# A minibinder against nucleoredoxin

The target is nucleoredoxin from Gastropoda.

Target sequence: MAHLEEILGSELIGQDGSVVPVSSLTDVDLIGIYFSAHWCPPCRGFTPVLGDFYKKLRAAGKKFEVVFVSSDRDQASCKEYYDSMPWLLLPYAERGLKESLAEKYSIRGIPTLVLVDPKDGSTISSEGRNIVTADSDGEEFPWKK

Starting binder sequence: MKLREFFKGHKILRVKDKKGEEYVALSDPDGNPVLVLLKLEDYSEEKVKEILLKAYENQEFEFPDEGVKIEDLDLSNPEEIFSVSDYEDEQ

Predicted complex (target, then binder):
């Protein structure tokens, strides 16, 4: 079953510029798909909050991964913004996948964090931003019910 | 006052898509178009202020239903309509 590869393609980019196979994400417990842009003032406010949340969960041994999907106007703007993030990046060139993800998860604006099951890409919560602020220590991780 | 500070540096631009249709777009602080807001024919300052106020109040920028991507714009000749920092009700 190649559910994640259908929505995210074959490869993502890590902070060190490394190539991360999407197939490796089936080993995590939860994926956050993060739609954001540097030009967006609410996004600049939320990204550091998500950053602290991400680092806290991973330091506690929770298998949580985030994939940034950029709504920035070009590759350079995307790269500048991504340099402030500790997670993975959907390659900017994948504009078709960005549009497909937005349609699949009914993305109506930014910042939006969708929590998805890595096994099949199904939505755990479309309110990931609210979860991050309400359960800032991740005590209810992975919020599956 | 809150809009002026929240959107400091952002501008409202007149832009064209590659087919020549005209739109109103939000700029980034450097003046580059980043989001199409309205068709030019539907433009009013009140509609733009409403969009920006909604983004401020909701802490979320909603994507307009215009169906025009920033990639589809002709970026050679954007024209500034106004700067968001020029809103007079921010005193």
């Amino acid at each position: 079953m190649a559910h994640l590869e259908e929505i995210l393609g074959s490869e993502l980019i890590g902070q060190d510029g490394s190539v991360v196979p999407v197939s490796s994400l089936t080993d995590v417990d939860l994926i956050g798909i993060y739609f954001s842009a540097h030009w967006c003032p609410p996004c600049r406010g939320f990204t550091p909050v998500l950053g602290d949340f991400y680092k806290k969960l991973r330091a506690a041994g929770k298998k949580f991964e985030v994939v940034f999907v950029s709504s920035d106007r070009d590759q350079a703007s995307c790269k500048e913004y991504y340099d402030s993030m500790p997670w993975l990046l959907l390659p900017y060139a994948e504009r078709g996948l960005k549009e497909s993800l937005a349609e699949k998860y009914s993305i109506r604006g930014i910042p939006t964090l969708v929590l998805v099951d890595p096994k099949d890409g199904s939505t755990i919560s479309s309110e990931g931003r609210n979860i991050v602020t309400a359960d800032s220590d991740g005590e209810e991780f992975p919020w599956k019910k | 006052m809150k809009l002026r500070e929240f959107f400091k540096g952002h501008k409202i631009l007149r832009v064209k898509d590659k087919k020549g249709e005209e739109y109103v777009a939000l700029s980034d602080p450097d003046g580059n178009p980043v989001l199409v807001l309205l068709k030019l024919e539907d433009y009013s300052e009140e509609k733009v202020k409403e969009i920006l106020l909604k983004a401020y109040e909701n802490q979320e920028f909603e994507f307009p239903d215009e169906g025009v991507k920033i990639e589809d714009l002709d970026l050679s000749n954007p024209e500034e309509i106004f700067s968001v920092s020029d809103y007079e009700d921010e005193q």

Every structure and every effect on binding described here is predicted by computation, not measured.

## The binder loop at positions 59 to 63

The first mutant changes Q to I at position 59, a binder loop residue whose backbone hydrogen-bonds to target R129. Predicted binding is far weaker than for the starting design, which remains the parent sequence. No reliable bound arrangement emerges, so the cause is uncertain, but a branched, nonpolar side chain may disturb the loop's shape.

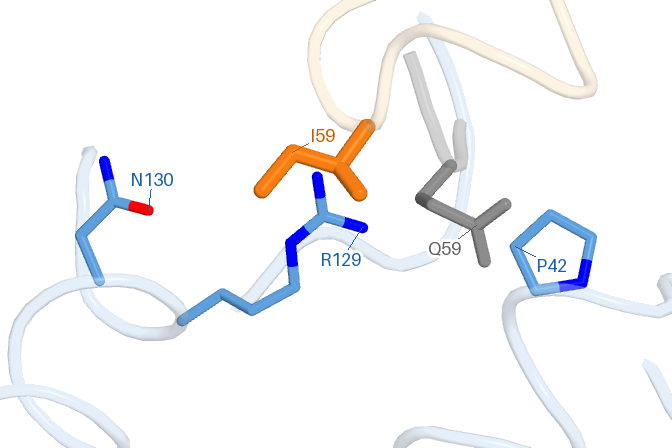
Q to I at position 59 is overlaid on the parent's pose near target P42, R129 and N130, with the old side chain gray, the new one orange and target residues blue. Throughout, dashed lines are the polar contacts of just the one model drawn; some don't hold up in repeat predictions, and the text doesn't count them.

The next mutant combines F to M at position 61 with E to Y at position 62. Binder F61 rests against target W39 and shares a backbone hydrogen bond with target I110, while binder E62 only grazes target R108 and G109. Computed binding goes up, and this becomes the parent sequence. Binder M61 keeps the old contacts and adds target C40 and P42, binder Q59 also reaches that proline, and Y62 stays peripheral. Flexible methionine plausibly fits this surface better than a rigid ring, though neither mutation is tested alone.

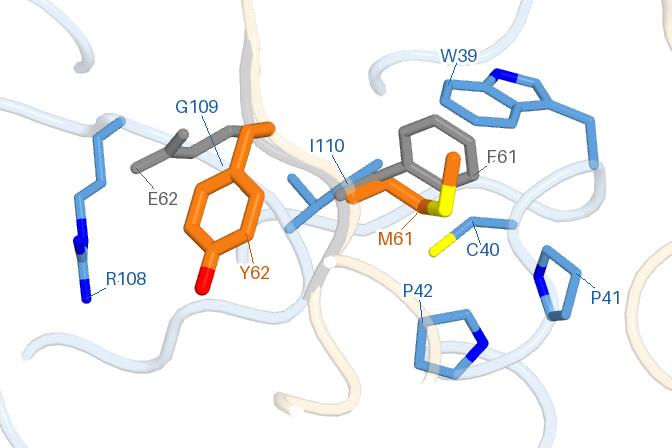
F to M at position 61 and E to Y at position 62 appear with target W39, C40, P41, P42, R108, G109 and I110.

N to D at position 58 comes with F to S at position 63. Binder N58, in the second helix, has a backbone hydrogen bond to target R129. Binder F63 lies across target R108, G109 and I110, pairing its backbone with that of R108. The mutant is predicted to bind worse. D58 and S63 retain only glancing contact with target R129 and R108, respectively, and either loss could be responsible.

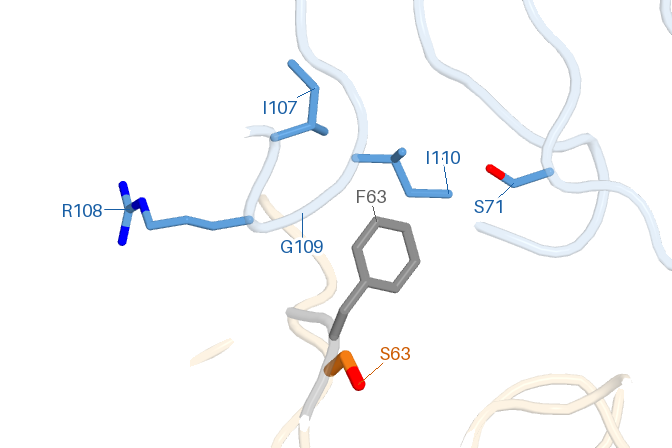
F to S at position 63 is shown beside target S71 and I107 through I110.

Four mutations follow together: L to M at position 35, N to S at position 58, Q to F at position 59 and F to L at position 63. Binder L35, in the third strand, touches target W39, while the other three residues between them contact target R129, P42 and R108 through I110. This mutant comes out far behind in the prediction. It has no dependable placement on the target, and the loss cannot be assigned to one mutation.

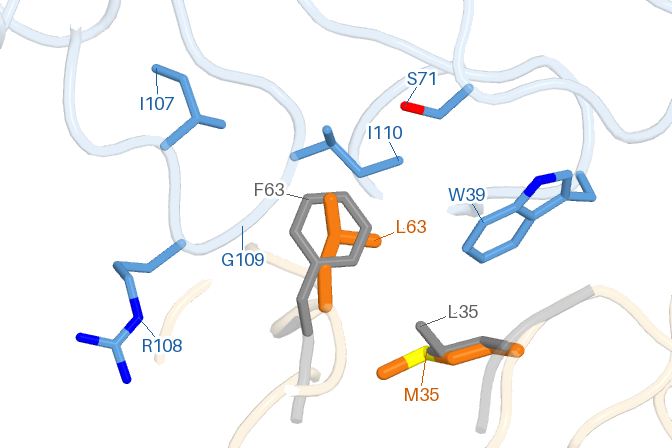
F to L at position 63 and L to M at position 35 appear with target W39, S71 and I107 through I110.

## Around target P41, P42 and R73

Another mutant carries F to R at position 7 and N to R at position 32. Binder F7, in the first helix, leans on target P41, and the loop residue N32 lies against target R73. Computed binding drops sharply, with no well-defined complex. Placing one positive charge against a nonpolar proline and another beside an arginine could be unfavorable at both sites.

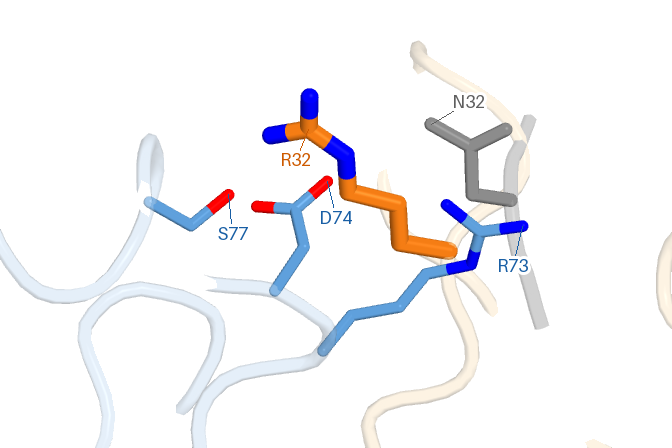
N to R at position 32 is overlaid on the parent's pose near target R73, D74 and S77.

F to H at position 6 replaces a first-helix ring that covers target P41 and P42. The mutation is expected to reduce affinity. Binder H6 reaches only P41, suggesting that a smaller, more polar ring is a poorer partner for the two prolines.

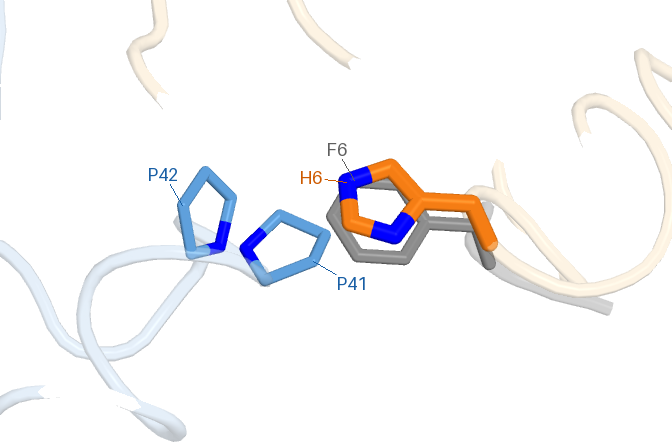
F to H at position 6 is shown with target P41 and P42.

## Along target R108 to I110

The next set is F to R at position 7, F to H at position 63, K to R at position 69 and L to S at position 75. Binder F7 contacts target P41, F63 covers target R108 through I110, K69 forms a salt bridge with target E99, and L75 brushes target R73. Predicted binding is much weaker, and the binder cannot be placed reliably. Making two aromatic contact residues polar is a plausible cause, though the effects are not separated.

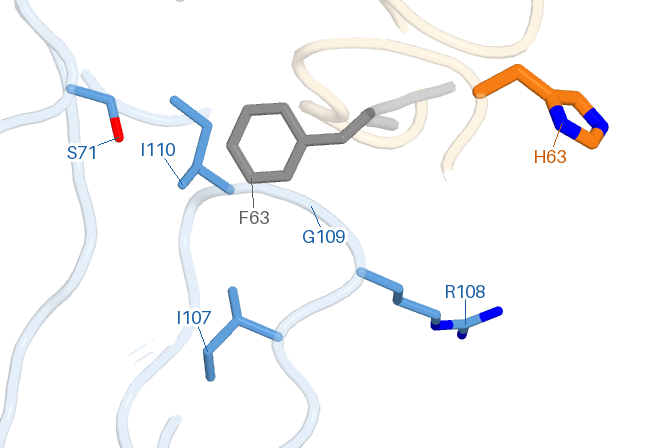
F to H at position 63 is overlaid on the parent's pose beside target S71 and I107 through I110.

Q to K at position 59 is paired with F to L at position 63. Binder Q59 contacts target P42 and R129, and F63 spans target R108 through I110. The pair comes out behind in the prediction. K59 keeps the backbone hydrogen bond to R129 but leaves P42, while L63 retains the ring's partners. The cost may lie in the lost proline contact or in leucine's smaller surface.

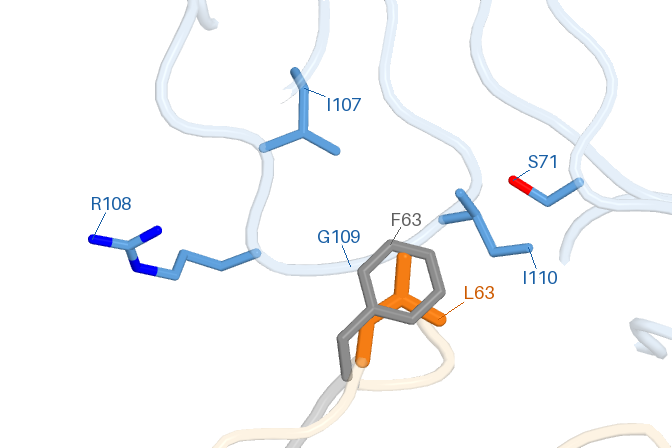
F to L at position 63 appears with target S71 and I107 through I110.

E to V at position 60 changes a binder loop residue that forms a salt bridge with target R108 and sits against target G109 and I110. The mutant is predicted to bind better and becomes the parent sequence. V60 gives up the salt bridge but keeps the packing, and binder M61 now also reaches target P41. Valine favors an extended backbone, which may help seat the loop.

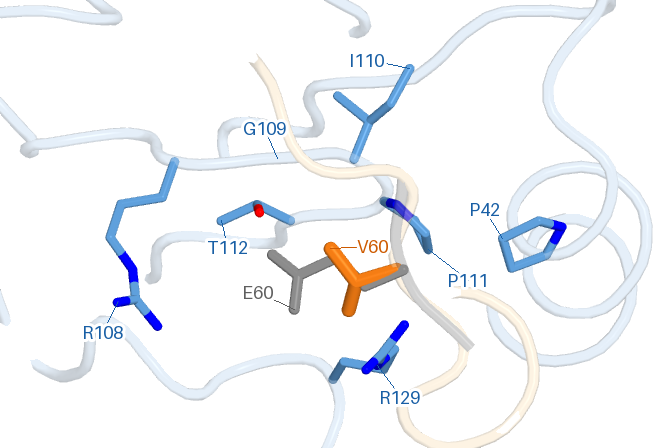
E to V at position 60 is shown among target P42, R108 through T112, and R129.

## Target W39 to P42 and the neighboring loop

H to Y at position 10 alters a binder loop residue resting on target P41. Computed binding is essentially unchanged, so the parent sequence stays. Y10 keeps that contact and adds a hydrogen bond to the backbone of target W39, which may do little more than replace a bond to water.

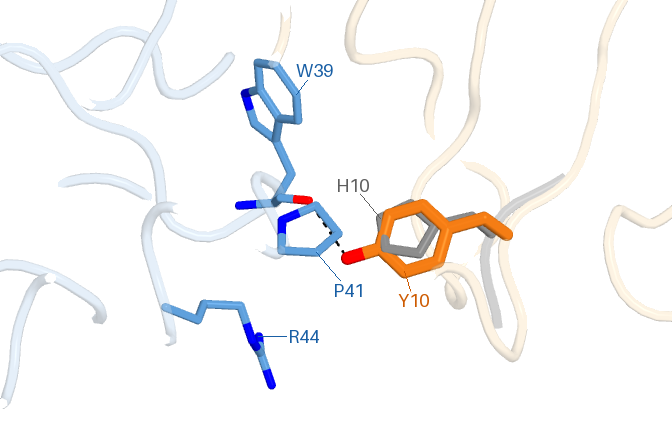
H to Y at position 10 appears with target W39, P41 and R44.

One mutant brings together N to S at position 32, V to W at position 34, V to M at position 60 and M to F at position 61. Binder N32 touches target R73, and V34, in the third strand, touches target W39. Binder V60 meets target G109 and I110, while M61 covers target W39 through P42. Computed binding falls steeply. S32 and W34 merely skim R73, M60 keeps its partners, and F61 packs only against W39, though its backbone bond survives. Binder Q59 also leaves P42. Thinner coverage of this nonpolar patch probably contributes.

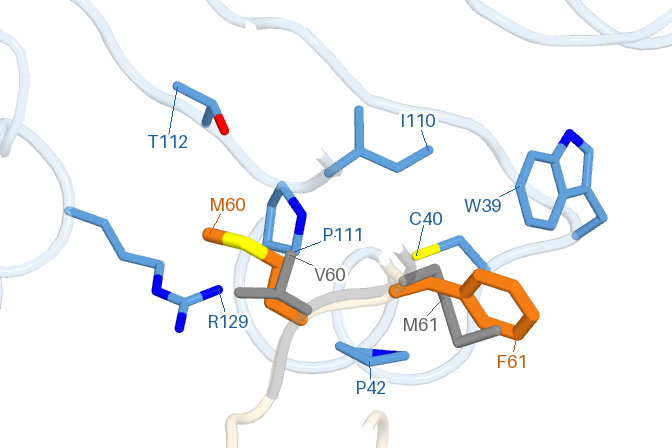
M to F at position 61 and V to M at position 60 are shown with target W39, C40, P42, I110 through T112, and R129.

M to I at position 61 and F to S at position 63 replace the side chains covering target W39 through P42 and R108 through I110. The mutant is predicted to bind far worse. Both backbone hydrogen bonds persist, but S63 loses the ring's packing, I61 misses target P41, and binder Q59 leaves target P42. Backbone pairing alone appears insufficient.

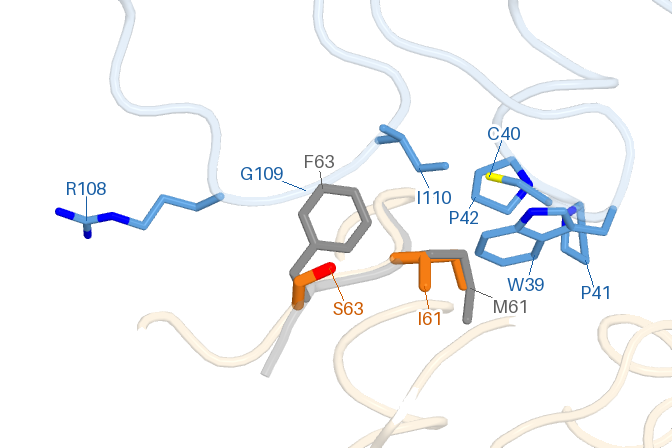
M to I at position 61 and F to S at position 63 appear with target W39 through P42 and R108 through I110.

F to M at position 6 exchanges the ring over target P41 and P42 for a flexible chain. The mutant comes out about level in the prediction and is not carried forward. Binder M6 touches both prolines, which suggests that nonpolar coverage matters more here than aromaticity.

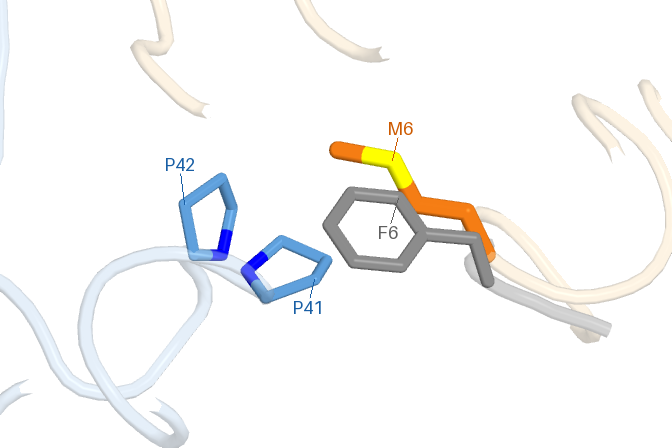
F to M at position 6 is drawn beside target P41 and P42.

F to I at position 63 changes only the residue lying across target R108 through I110. Predicted binding is weaker. Binder I63 holds the backbone bond to R108 but packs against I110 alone, so the broad ring seems better able to cover this stretch.

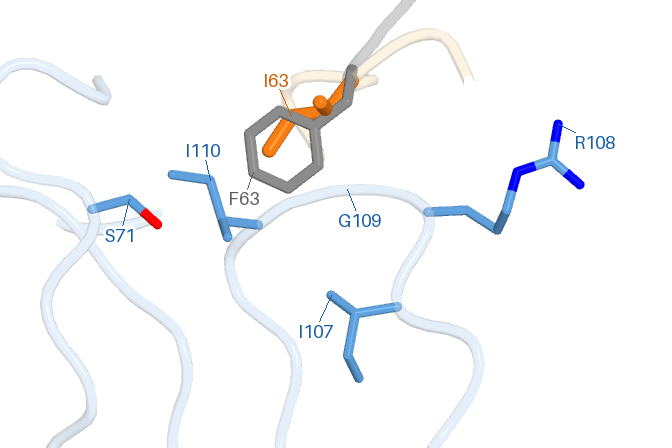
F to I at position 63 is drawn with target S71 and I107 through I110.

F to M at position 6 returns alongside E to K at position 45. Binder F6 covers target P41 and P42, whereas E45, in the second helix, has no lasting target contact. The pair is expected to enhance affinity and enters the parent sequence. M6 keeps both prolines, K45 makes no steady contact, and binder E71 no longer lies close to the like-charged target E99. Since M6 alone is neutral, K45 or the combination probably accounts for the gain, perhaps through electrostatics.

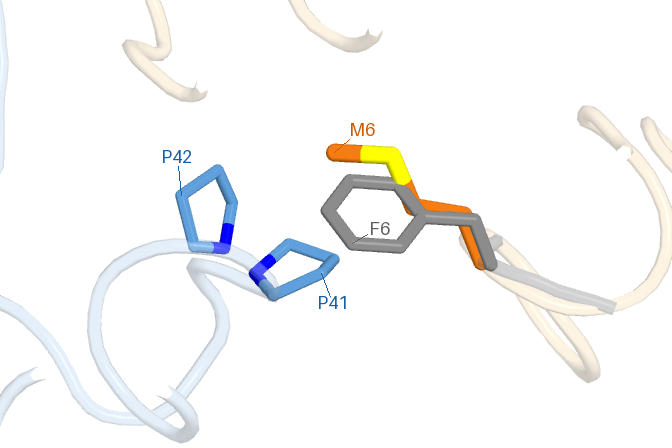
F to M at position 6 appears against target P41 and P42.

V to W at position 60 accompanies F to Q at position 63. Both original residues lie on target G109 and I110, and F63 also engages target R108. Computed binding goes down by a large margin. The binder sits differently, with W60 on target W39 through P42 and I110, and Q63 hydrogen-bonding to target W39, S71 and R73. These new contacts apparently cannot replace the original fit.

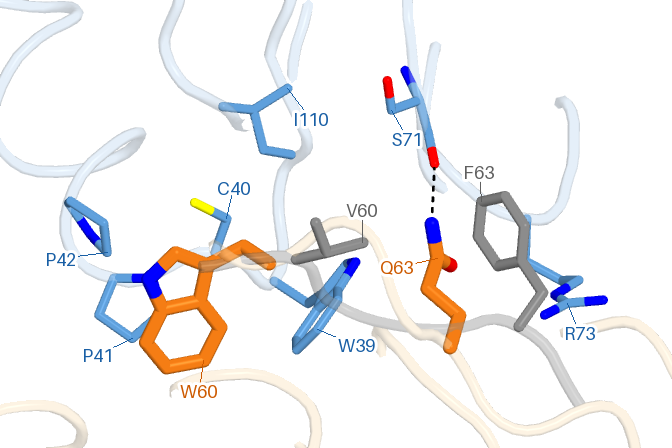
V to W at position 60 and F to Q at position 63 are shown, with the parent overlaid on the new pose, near target W39 through P42, S71, R73 and I110.

Another combination is M to I at position 61, F to V at position 63, K to Q at position 69 and L to K at position 75. Binder M61 and F63 cover target W39 through P42 and R108 through I110, K69 pairs with target E99, and L75 grazes target R73. A large reduction in affinity is expected. I61 loses P41, V63 keeps only its backbone bond, Q69 drops the salt bridge, and K75 stays marginal. Binder Q59 also leaves P42, and these losses probably add up.

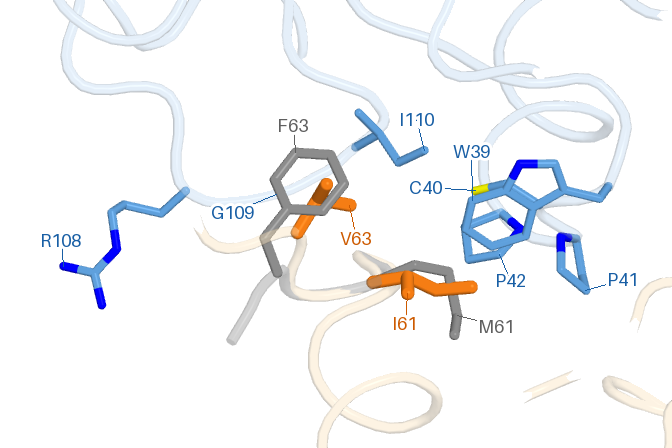
M to I at position 61 and F to V at position 63 appear with target W39 through P42 and R108 through I110.

A further mutant has L to I at position 3, H to Y at position 10, E to D at position 66 and P to I at position 78. Of these binder residues, only H10 steadily touches the target, at P41. The mutant comes out ahead in the prediction and is kept. Y10 retains P41 and hydrogen-bonds to target R44 and the W39 backbone, while the other three still lack steady contacts. Binder Q59 and M61 lose target P42 and P41, respectively. The R44 bond may help, but Y10 alone is neutral in an earlier parent, so the contacts do not fully explain the gain.

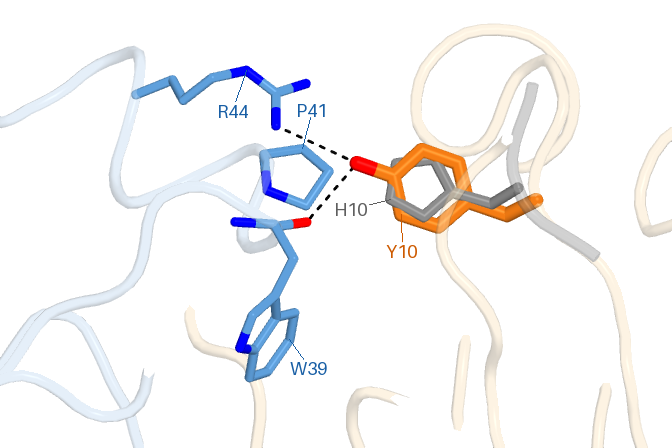
H to Y at position 10 is drawn beside target W39, P41 and R44.

## The whole interface

That last mutant is the best design overall, with a confidently modelled interface and far stronger predicted binding than the start.

Final binder sequence: MKIREMFKGYKILRVKDKKGEEYVALSDPDGNPVLVLLKLEDYSKEKVKEILLKAYENQVMYFPDDGVKIEDLDLSNIEEIFSVSDYEDEQ

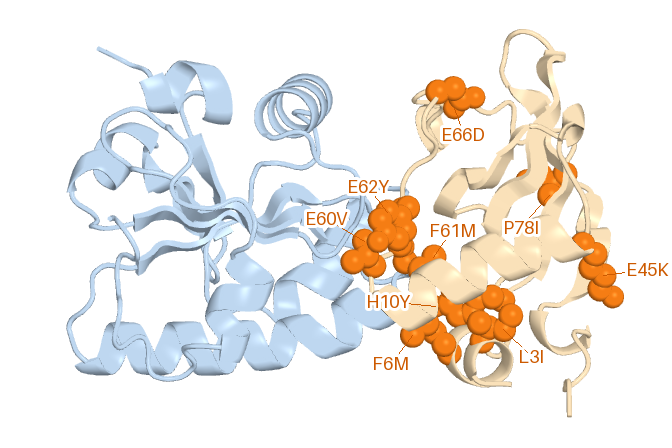
The final complex has the target in pale blue, the binder in pale orange and side chains that differ from the start as orange spheres.

The predictions favor a binder loop whose backbone pairs with target I110 and R108 through positions 61 and 63. They prefer a compact valine at 60, flexible methionine at 61 against target W39, C40 and P42, and phenylalanine at 63 across target R108 through I110. Glutamine remains the preferred residue at 59, where the backbone bonds to target R129.

Around that loop, the favored designs cover the target prolines with methionine or phenylalanine at 6 and phenylalanine at 7, and accept histidine or tyrosine at 10. They keep binder V34 and L35 on target W39, N32 on target R73 and K69 near target E99, although these positions are never varied alone.

The predictions argue against polar side chains at 6 and probably 7, isoleucine at 59, and any of the tested replacements for binder F63, since every mutant lacking that ring comes out behind.